# Swapping side chains on a minibinder against a Paenibacillus dehydratase

The target is hydroxymyristoyl-ACP dehydratase from Paenibacillus.

Target sequence: MRAEDVLPYRKPWVLIDTIVQCSEADGVIARKHVSSSDFYVLGHFPGYSIYPGMLLLEGIVQAAGLLMERGIAEGGGRRDMKARFLQPVRPGDTVTYAVKRIREDRRSVVFAAEGTVDGRKVVRAFVEFVKGGDAD

Starting binder: MTEREAVRILAERFRYLLDNFSSEYSDNPEPFQDLLDIIGEKAGVPNLEELTGPFVTKEDIEQLKAQVDEILAKLDQ

Nothing here is measured in the lab: the structures are predictions, and each outcome comes from a computed score for the interface.

## Step 1: Phe21Trp and Glu41Leu

Binder Phe21, in the loop after helix 1, rests against target Leu57 and Ala83, while Glu41 in binder helix 2 has no regular partner. With both swapped, predicted affinity is about the same, and the starting design remains the running best. Trp21 also reaches target Met54 and Phe85, and Leu41 grazes target His44. This hydrophobic patch seems to have room for a larger ring without rewarding it.

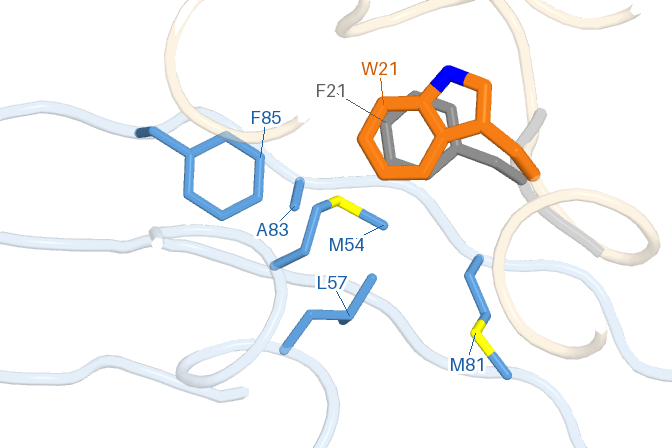
Phe21Trp, with the old side chain gray, the new one orange, and target Met54, Leu57, Met81, Ala83 and Phe85 blue. Dashes in these pictures mark polar contacts in a single prediction; only those that persist from model to model count as bonds in the text.

## Step 2: Ile9Val, Ser22Gln and Lys42Tyr

Binder Ile9 touches target Trp13, and binder Lys42 touches target Phe39. In the loop, Ser22 pairs its backbone with target Met81 and leans on target Lys82. The modelled interaction gets weaker. Val9 keeps its partner, Gln22 keeps the backbone bond but shifts to target Asp80, and Tyr42 makes no lasting contact. Thinner packing on the target's aromatic rings could be responsible, though no swap is isolated.

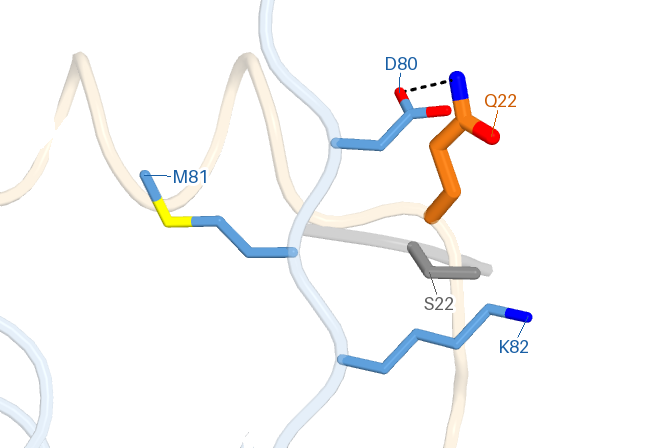
Ser22Gln beside target Asp80, Met81 and Lys82.

## Step 3: Val7Thr

Val7, in binder helix 1, only brushes target Phe39. The variant is roughly level by the score and is not kept. Thr7 makes the same glancing contact, so a hydroxyl in place of a methyl probably matters little at this edge of the interface.

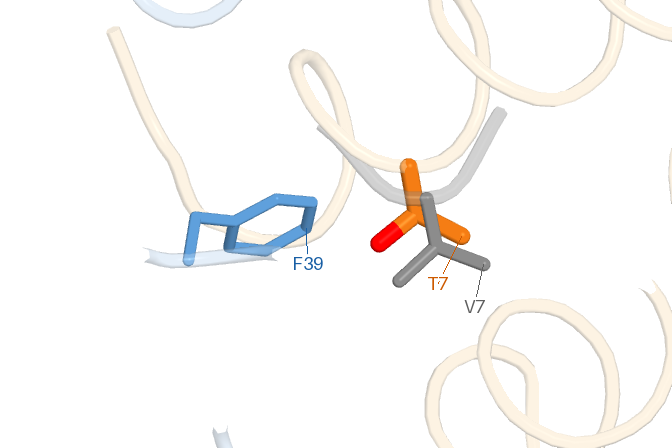
Val7Thr near target Phe39.

## Step 4: Ile9Asp, Leu10Lys and Glu41Gln

In binder helix 1, Ile9 and Leu10 both lie against target Trp13, and Leu10 also meets target Tyr40; binder Glu41 has no steady partner. Predicted affinity is far lower. The binder can no longer be placed reliably, so its new contacts are unknown. A likely cause is the cost of stripping water from two charged groups to set them against an aromatic surface.

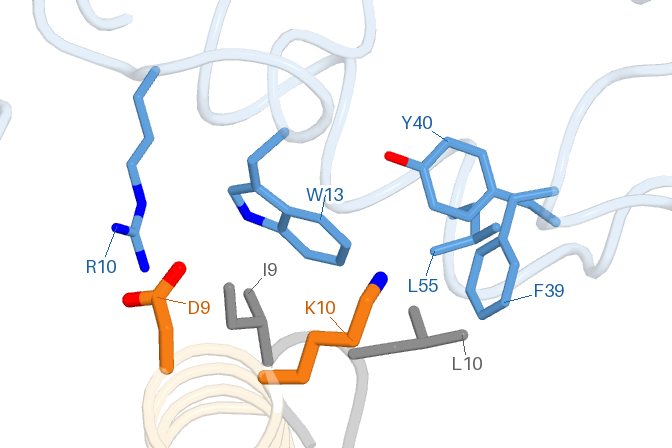
Leu10Lys and Ile9Asp laid onto the earlier design's pose, with target Arg10, Trp13, Phe39, Tyr40 and Leu55.

## Step 5: Phe21Asp and Phe32Trp

Binder Phe21 covers target Leu57 and Ala83, and Phe32 in helix 2 sits against target Met54. This pair is far inferior by the score, and no trustworthy arrangement emerges. Asp21 would put a charge on a hydrophobic patch that accepts either phenylalanine or tryptophan. The bulkier Trp32 may also crowd its surroundings, and the two effects cannot be separated.

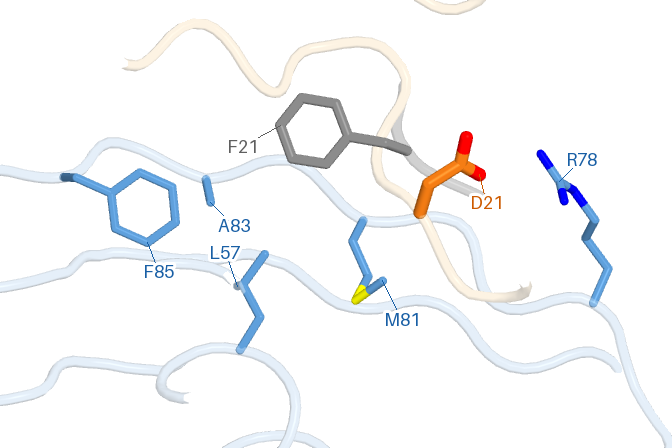
Phe21Asp among target Leu57, Arg78, Met81, Ala83 and Phe85.

## Step 6: Leu10Phe, Pro31Ala and Ile38Ser

Binder Leu10 contacts target Trp13 and Tyr40. In binder helix 2, Pro31 meets target Gly53 and Phe85, and Ile38 meets target Pro52. The modelled interaction gets much weaker, leaving the binder's position uncertain. Three nonpolar contacts change at once, so crowding at position 10 and lost packing along helix 2 are both plausible.

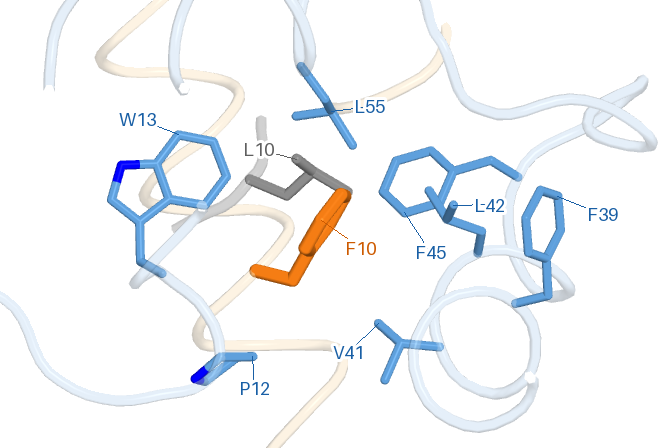
Leu10Phe with nearby target residues, including Pro12, Trp13, Phe39 and Leu55.

## Step 7: Asn20Gln and Glu41Leu

Asn20, at the end of binder helix 1, lies against target Arg79 and Met81 and hydrogen-bonds to the backbone of each. Binder Glu41 holds nothing on the target. Predicted affinity comes out lower, with no dependable pose to inspect. Since Glu41Leu is part of a neutral pair in step 1, suspicion leans toward Gln20, whose extra methylene could move the amide out of hydrogen-bonding position.

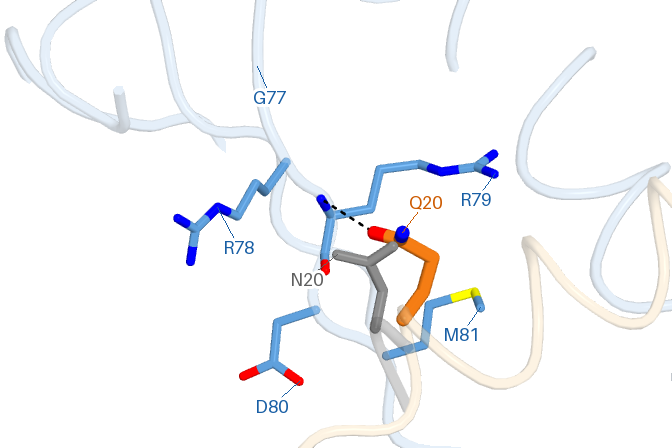
Asn20Gln alongside the target stretch from Gly77 to Met81.

## Step 8: Leu17Pro and Lys42Leu

Leu17, in binder helix 1, nestles among target Met54, Leu57, Glu58 and Met81, while binder Lys42 touches target Phe39. By the score the result is far inferior, and the docking is unresolved. Proline is the natural suspect: it removes a central hydrophobic side chain and lacks the backbone NH that a helix needs. Lys42Leu may add to the loss.

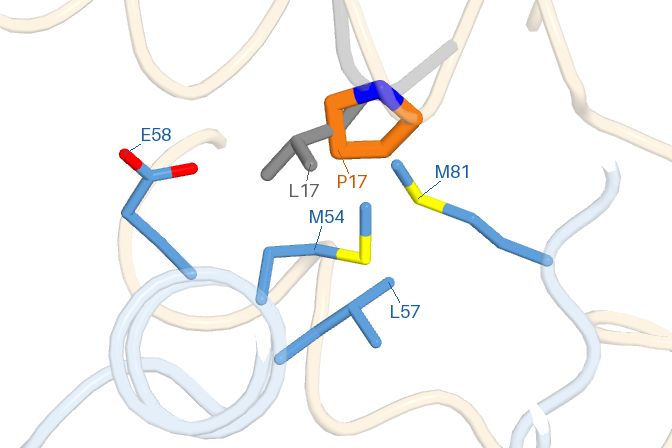
Leu17Pro laid onto the earlier design's pose, with target Met54, Leu57, Glu58 and Met81.

## Step 9: Asn47Asp

Asn47 sits in a binder loop beyond helix 2 with no consistent target contact. The modelled interaction is essentially unchanged, and the swap is not carried forward. Asp47 finds no partner either, so its charge is probably too far away to matter.

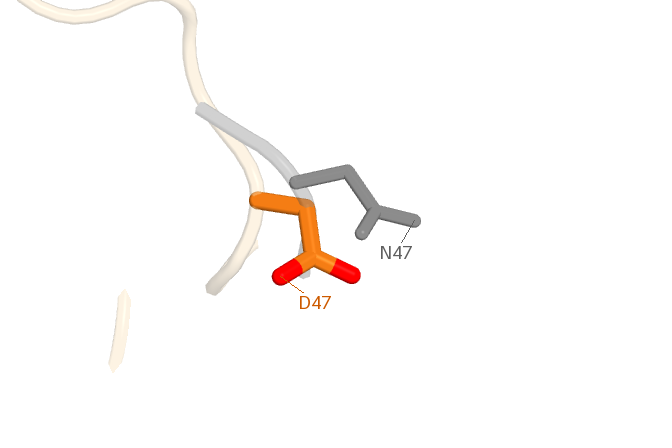
Asn47Asp, with no target residue close enough to draw.

## Step 10: Arg13Lys and Lys42Leu

Arg13, in binder helix 1, lies against target Trp13 and forms a salt bridge with target Glu58; binder Lys42 rests on target Phe39. Here predicted affinity is lower, and the complex is too uncertain to read. Lysine keeps the charge but lacks arginine's reach and flat guanidinium group, which may be what serves both partners at once. The change at position 42 could also contribute.

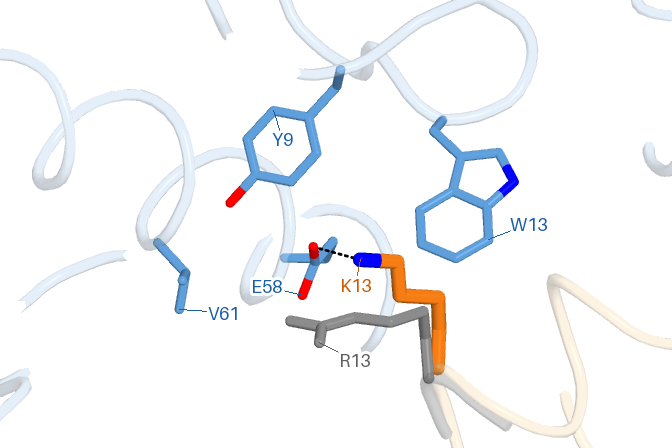
Arg13Lys with target Tyr9, Trp13, Glu58 and Val61.

## Step 11: Pro31Leu

Pro31, early in binder helix 2, fits against target Gly53 and Phe85. This single swap is inferior by the score. The new contacts cannot be assigned with confidence, but the loss belongs to this position. A target glycine allows a very close approach, which probably suits the compact proline ring better than a projecting leucine. Proline may also help set the start of the helix.

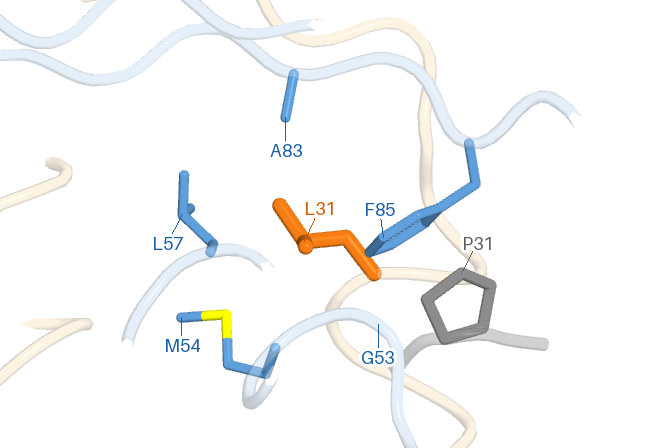
Pro31Leu facing target Gly53, Met54, Leu57, Ala83 and Phe85.

## Step 12: Val7Ile, Phe14Ile and Asp34Asn

In binder helix 1, Val7 skims target Phe39 and Phe14 contacts target Met54; in helix 2, Asp34 touches target Pro52. The swaps make the modelled interaction weaker, and the binder has no well-defined placement. Trading the ring at position 14 for a shorter, branched side chain might leave target Met54 poorly covered, though the other swaps cannot be excluded.

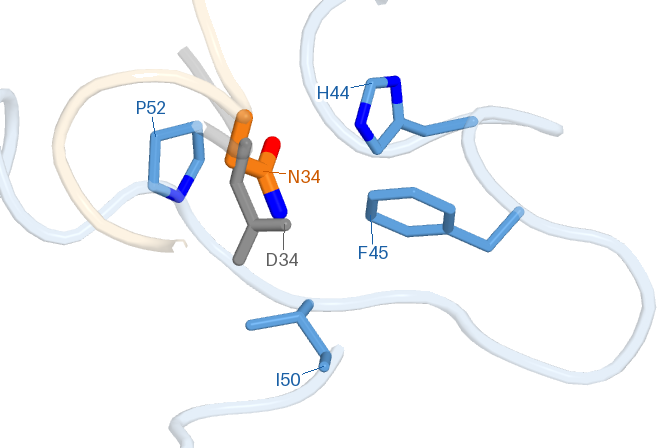
Asp34Asn near target His44, Phe45, Ile50 and Pro52.

## Step 13: Ala6Ile, Tyr16Thr and Asp34Tyr

Binder Ala6 sits against target Phe39, and binder Asp34 against target Pro52. Tyr16, in helix 1, hydrogen-bonds to target Arg79 and lies across both it and target Met81. Predicted affinity is lower for this trio, with no reliable geometry. Threonine is probably too short to replace the tyrosine's contacts, and the two larger residues may not fit. The starting design is still the running best.

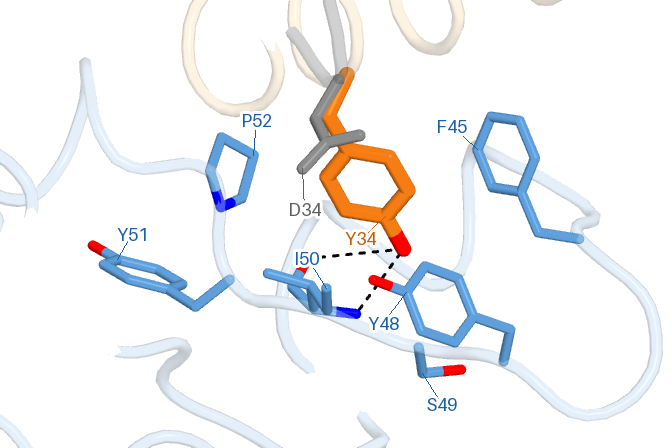
Asp34Tyr with target Phe45 and the target stretch from Tyr48 to Pro52.

## Step 14: Asp27Asn and Phe55Asn

Asp27 and Phe55 are both binder loop residues without a stable hold on the target. The variant is superior by the score and becomes the running best. Asn27 now lies against target Arg84 and Phe85 and hydrogen-bonds to the latter's backbone, while binder Tyr25 picks up target Phe126. Asn55 stays out of contact. Unlike aspartate, an asparagine side chain can donate a hydrogen bond, which may help the loop settle on the target strand, although an indirect effect of Phe55Asn remains possible.

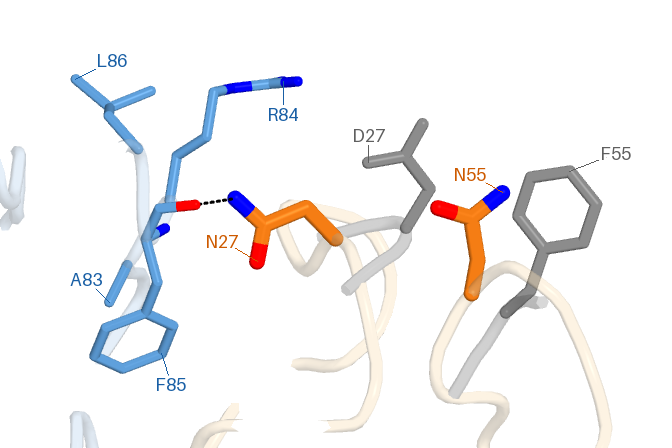
Asp27Asn and Phe55Asn, with target Ala83, Arg84, Phe85 and Leu86.

## Step 15: Met1Leu, Ile9Phe and Glu24Asp

In the running best, the N-terminal Met1 touches target Pro12 and Trp13, Ile9 touches target Trp13, and loop residue Glu24 has no steady partner. Predicted affinity is higher, so all three swaps are carried forward. Leu1 keeps both contacts, Phe9 adds target Tyr9, and Asp24 remains free. Elsewhere, binder Leu10 gains target Phe39, and binder Tyr25 loses target Phe126. Fuller packing against the target's aromatic cluster is a plausible explanation, but no single swap can claim the gain.

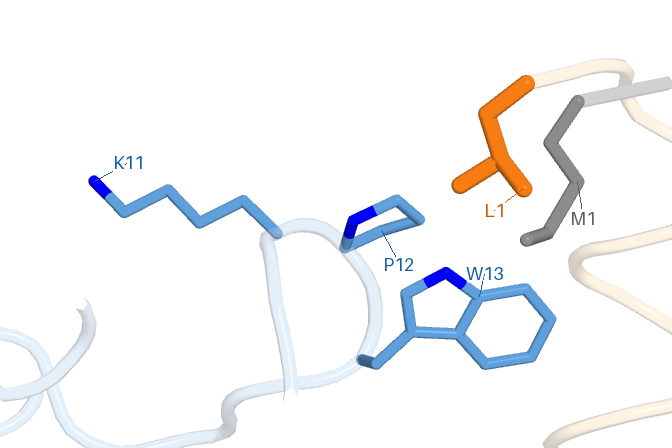
Met1Leu beside target Lys11, Pro12 and Trp13.

## Step 16: Ser22Val, Tyr25Val and Asp34Gln

Binder Ser22 makes its backbone bond to target Met81 and touches target Lys82. Tyr25, in the same loop, rests on target Ala83 and Arg84, and binder Asp34 on target Pro52. The modelled interaction gets far weaker, and the swaps are dropped. The binder adopts a different pose, in which neither valine holds the target and Gln34 just grazes target Gly53. The loop's grip on the strand may therefore help orient the whole binder.

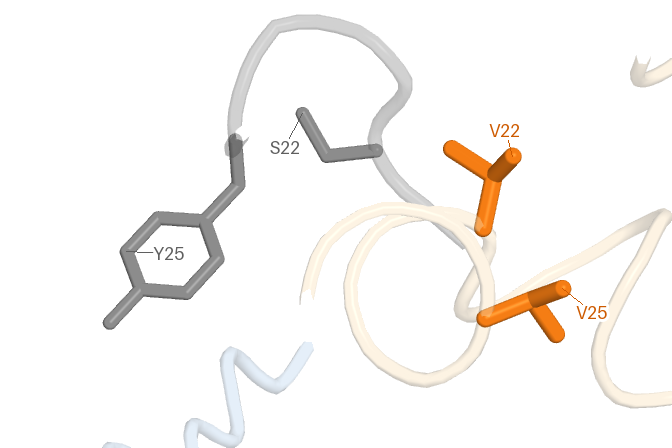
Ser22Val and Tyr25Val, with the old binder laid onto the new pose and no target residue near enough to draw.

## Step 17: Ser23Pro

Binder Ser23 follows the strand-pairing Ser22 in the loop but has no persistent target contact itself. Predicted affinity is far higher, making this variant the running best. Pro23 has no such contact either, so contacts do not explain the gain. Proline restricts backbone rotation, and it may hold the loop in a shape that presents its neighbours to the target.

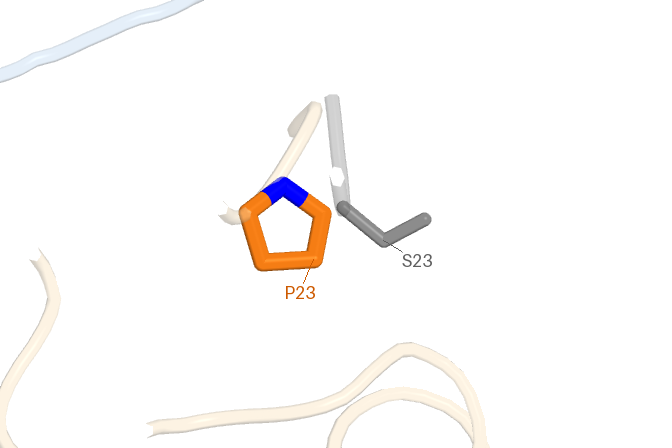
Ser23Pro, with no target residue within drawing range.

## Step 18: Asp19Glu

Asp19, late in binder helix 1, does not engage the target. By the score the swap makes little difference, and the running best stands. Glu19 is also unpartnered, although binder Phe32 gains a contact with target Phe85. Keeping the same charge at a position outside the interface probably changes little.

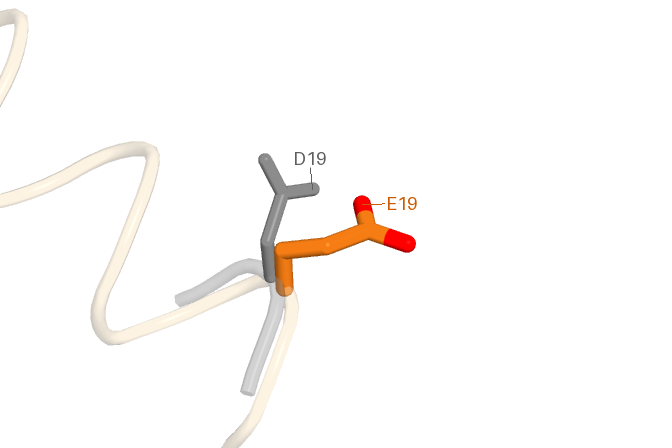
Asp19Glu, with no target residue near enough to be shown.

## The final design and what the target wants

The overall best is the design from step 17, far superior to the start by the score and with a confidently predicted interface. It carries Met1Leu, Ile9Phe, Ser23Pro, Glu24Asp, Asp27Asn and Phe55Asn.

Final binder: LTEREAVRFLAERFRYLLDNFSPDYSNNPEPFQDLLDIIGEKAGVPNLEELTGPNVTKEDIEQLKAQVDEILAKLDQ

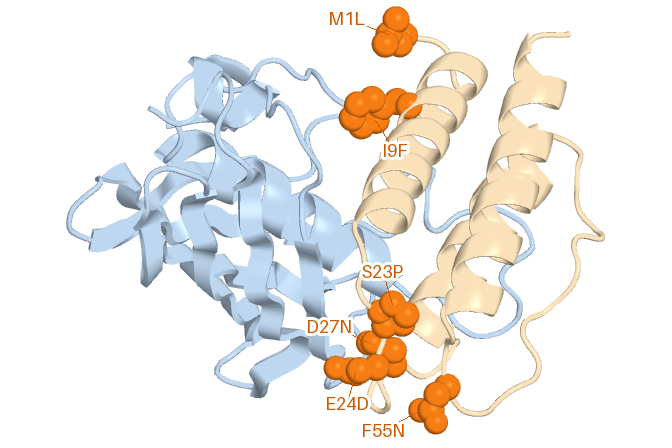
The whole final complex, with the target pale blue, the binder pale orange, and side chains that differ from the start as orange spheres.

The predictions favor nonpolar side chains over two target patches. Binder Leu1, Ala6, Phe9 and Leu10 cover the largely aromatic surface of target Tyr9, Pro12, Trp13, Phe39 and Tyr40. Binder Phe14, Leu17, Phe21, Pro31, Phe32, Leu35 and Ile38 gather around target Pro52 to Leu57. Position 21 appears to accept a larger ring, whereas position 31 prefers proline to leucine.

The favored polar contacts look sensitive to geometry. Binder Arg13 bridges to target Glu58, and binder Tyr16, Asn20 and Ser22 hydrogen-bond along target Arg79 to Met81. Binder Asn27 bonds to the backbone farther along the strand, at target Ala83 in the final model. Within that binder loop, proline at 23 gives the one gain traceable to a single swap, possibly through stiffening.

Most of the warnings come from combined swaps and are correspondingly tentative. The predictions disfavor charges at binder positions 9, 10 and 21, proline inside helix 1, loss of the rings at 14 and 16, and valines at 22 and 25. They also favor keeping Arg13 and Asn20 over even their close relatives, lysine and glutamine.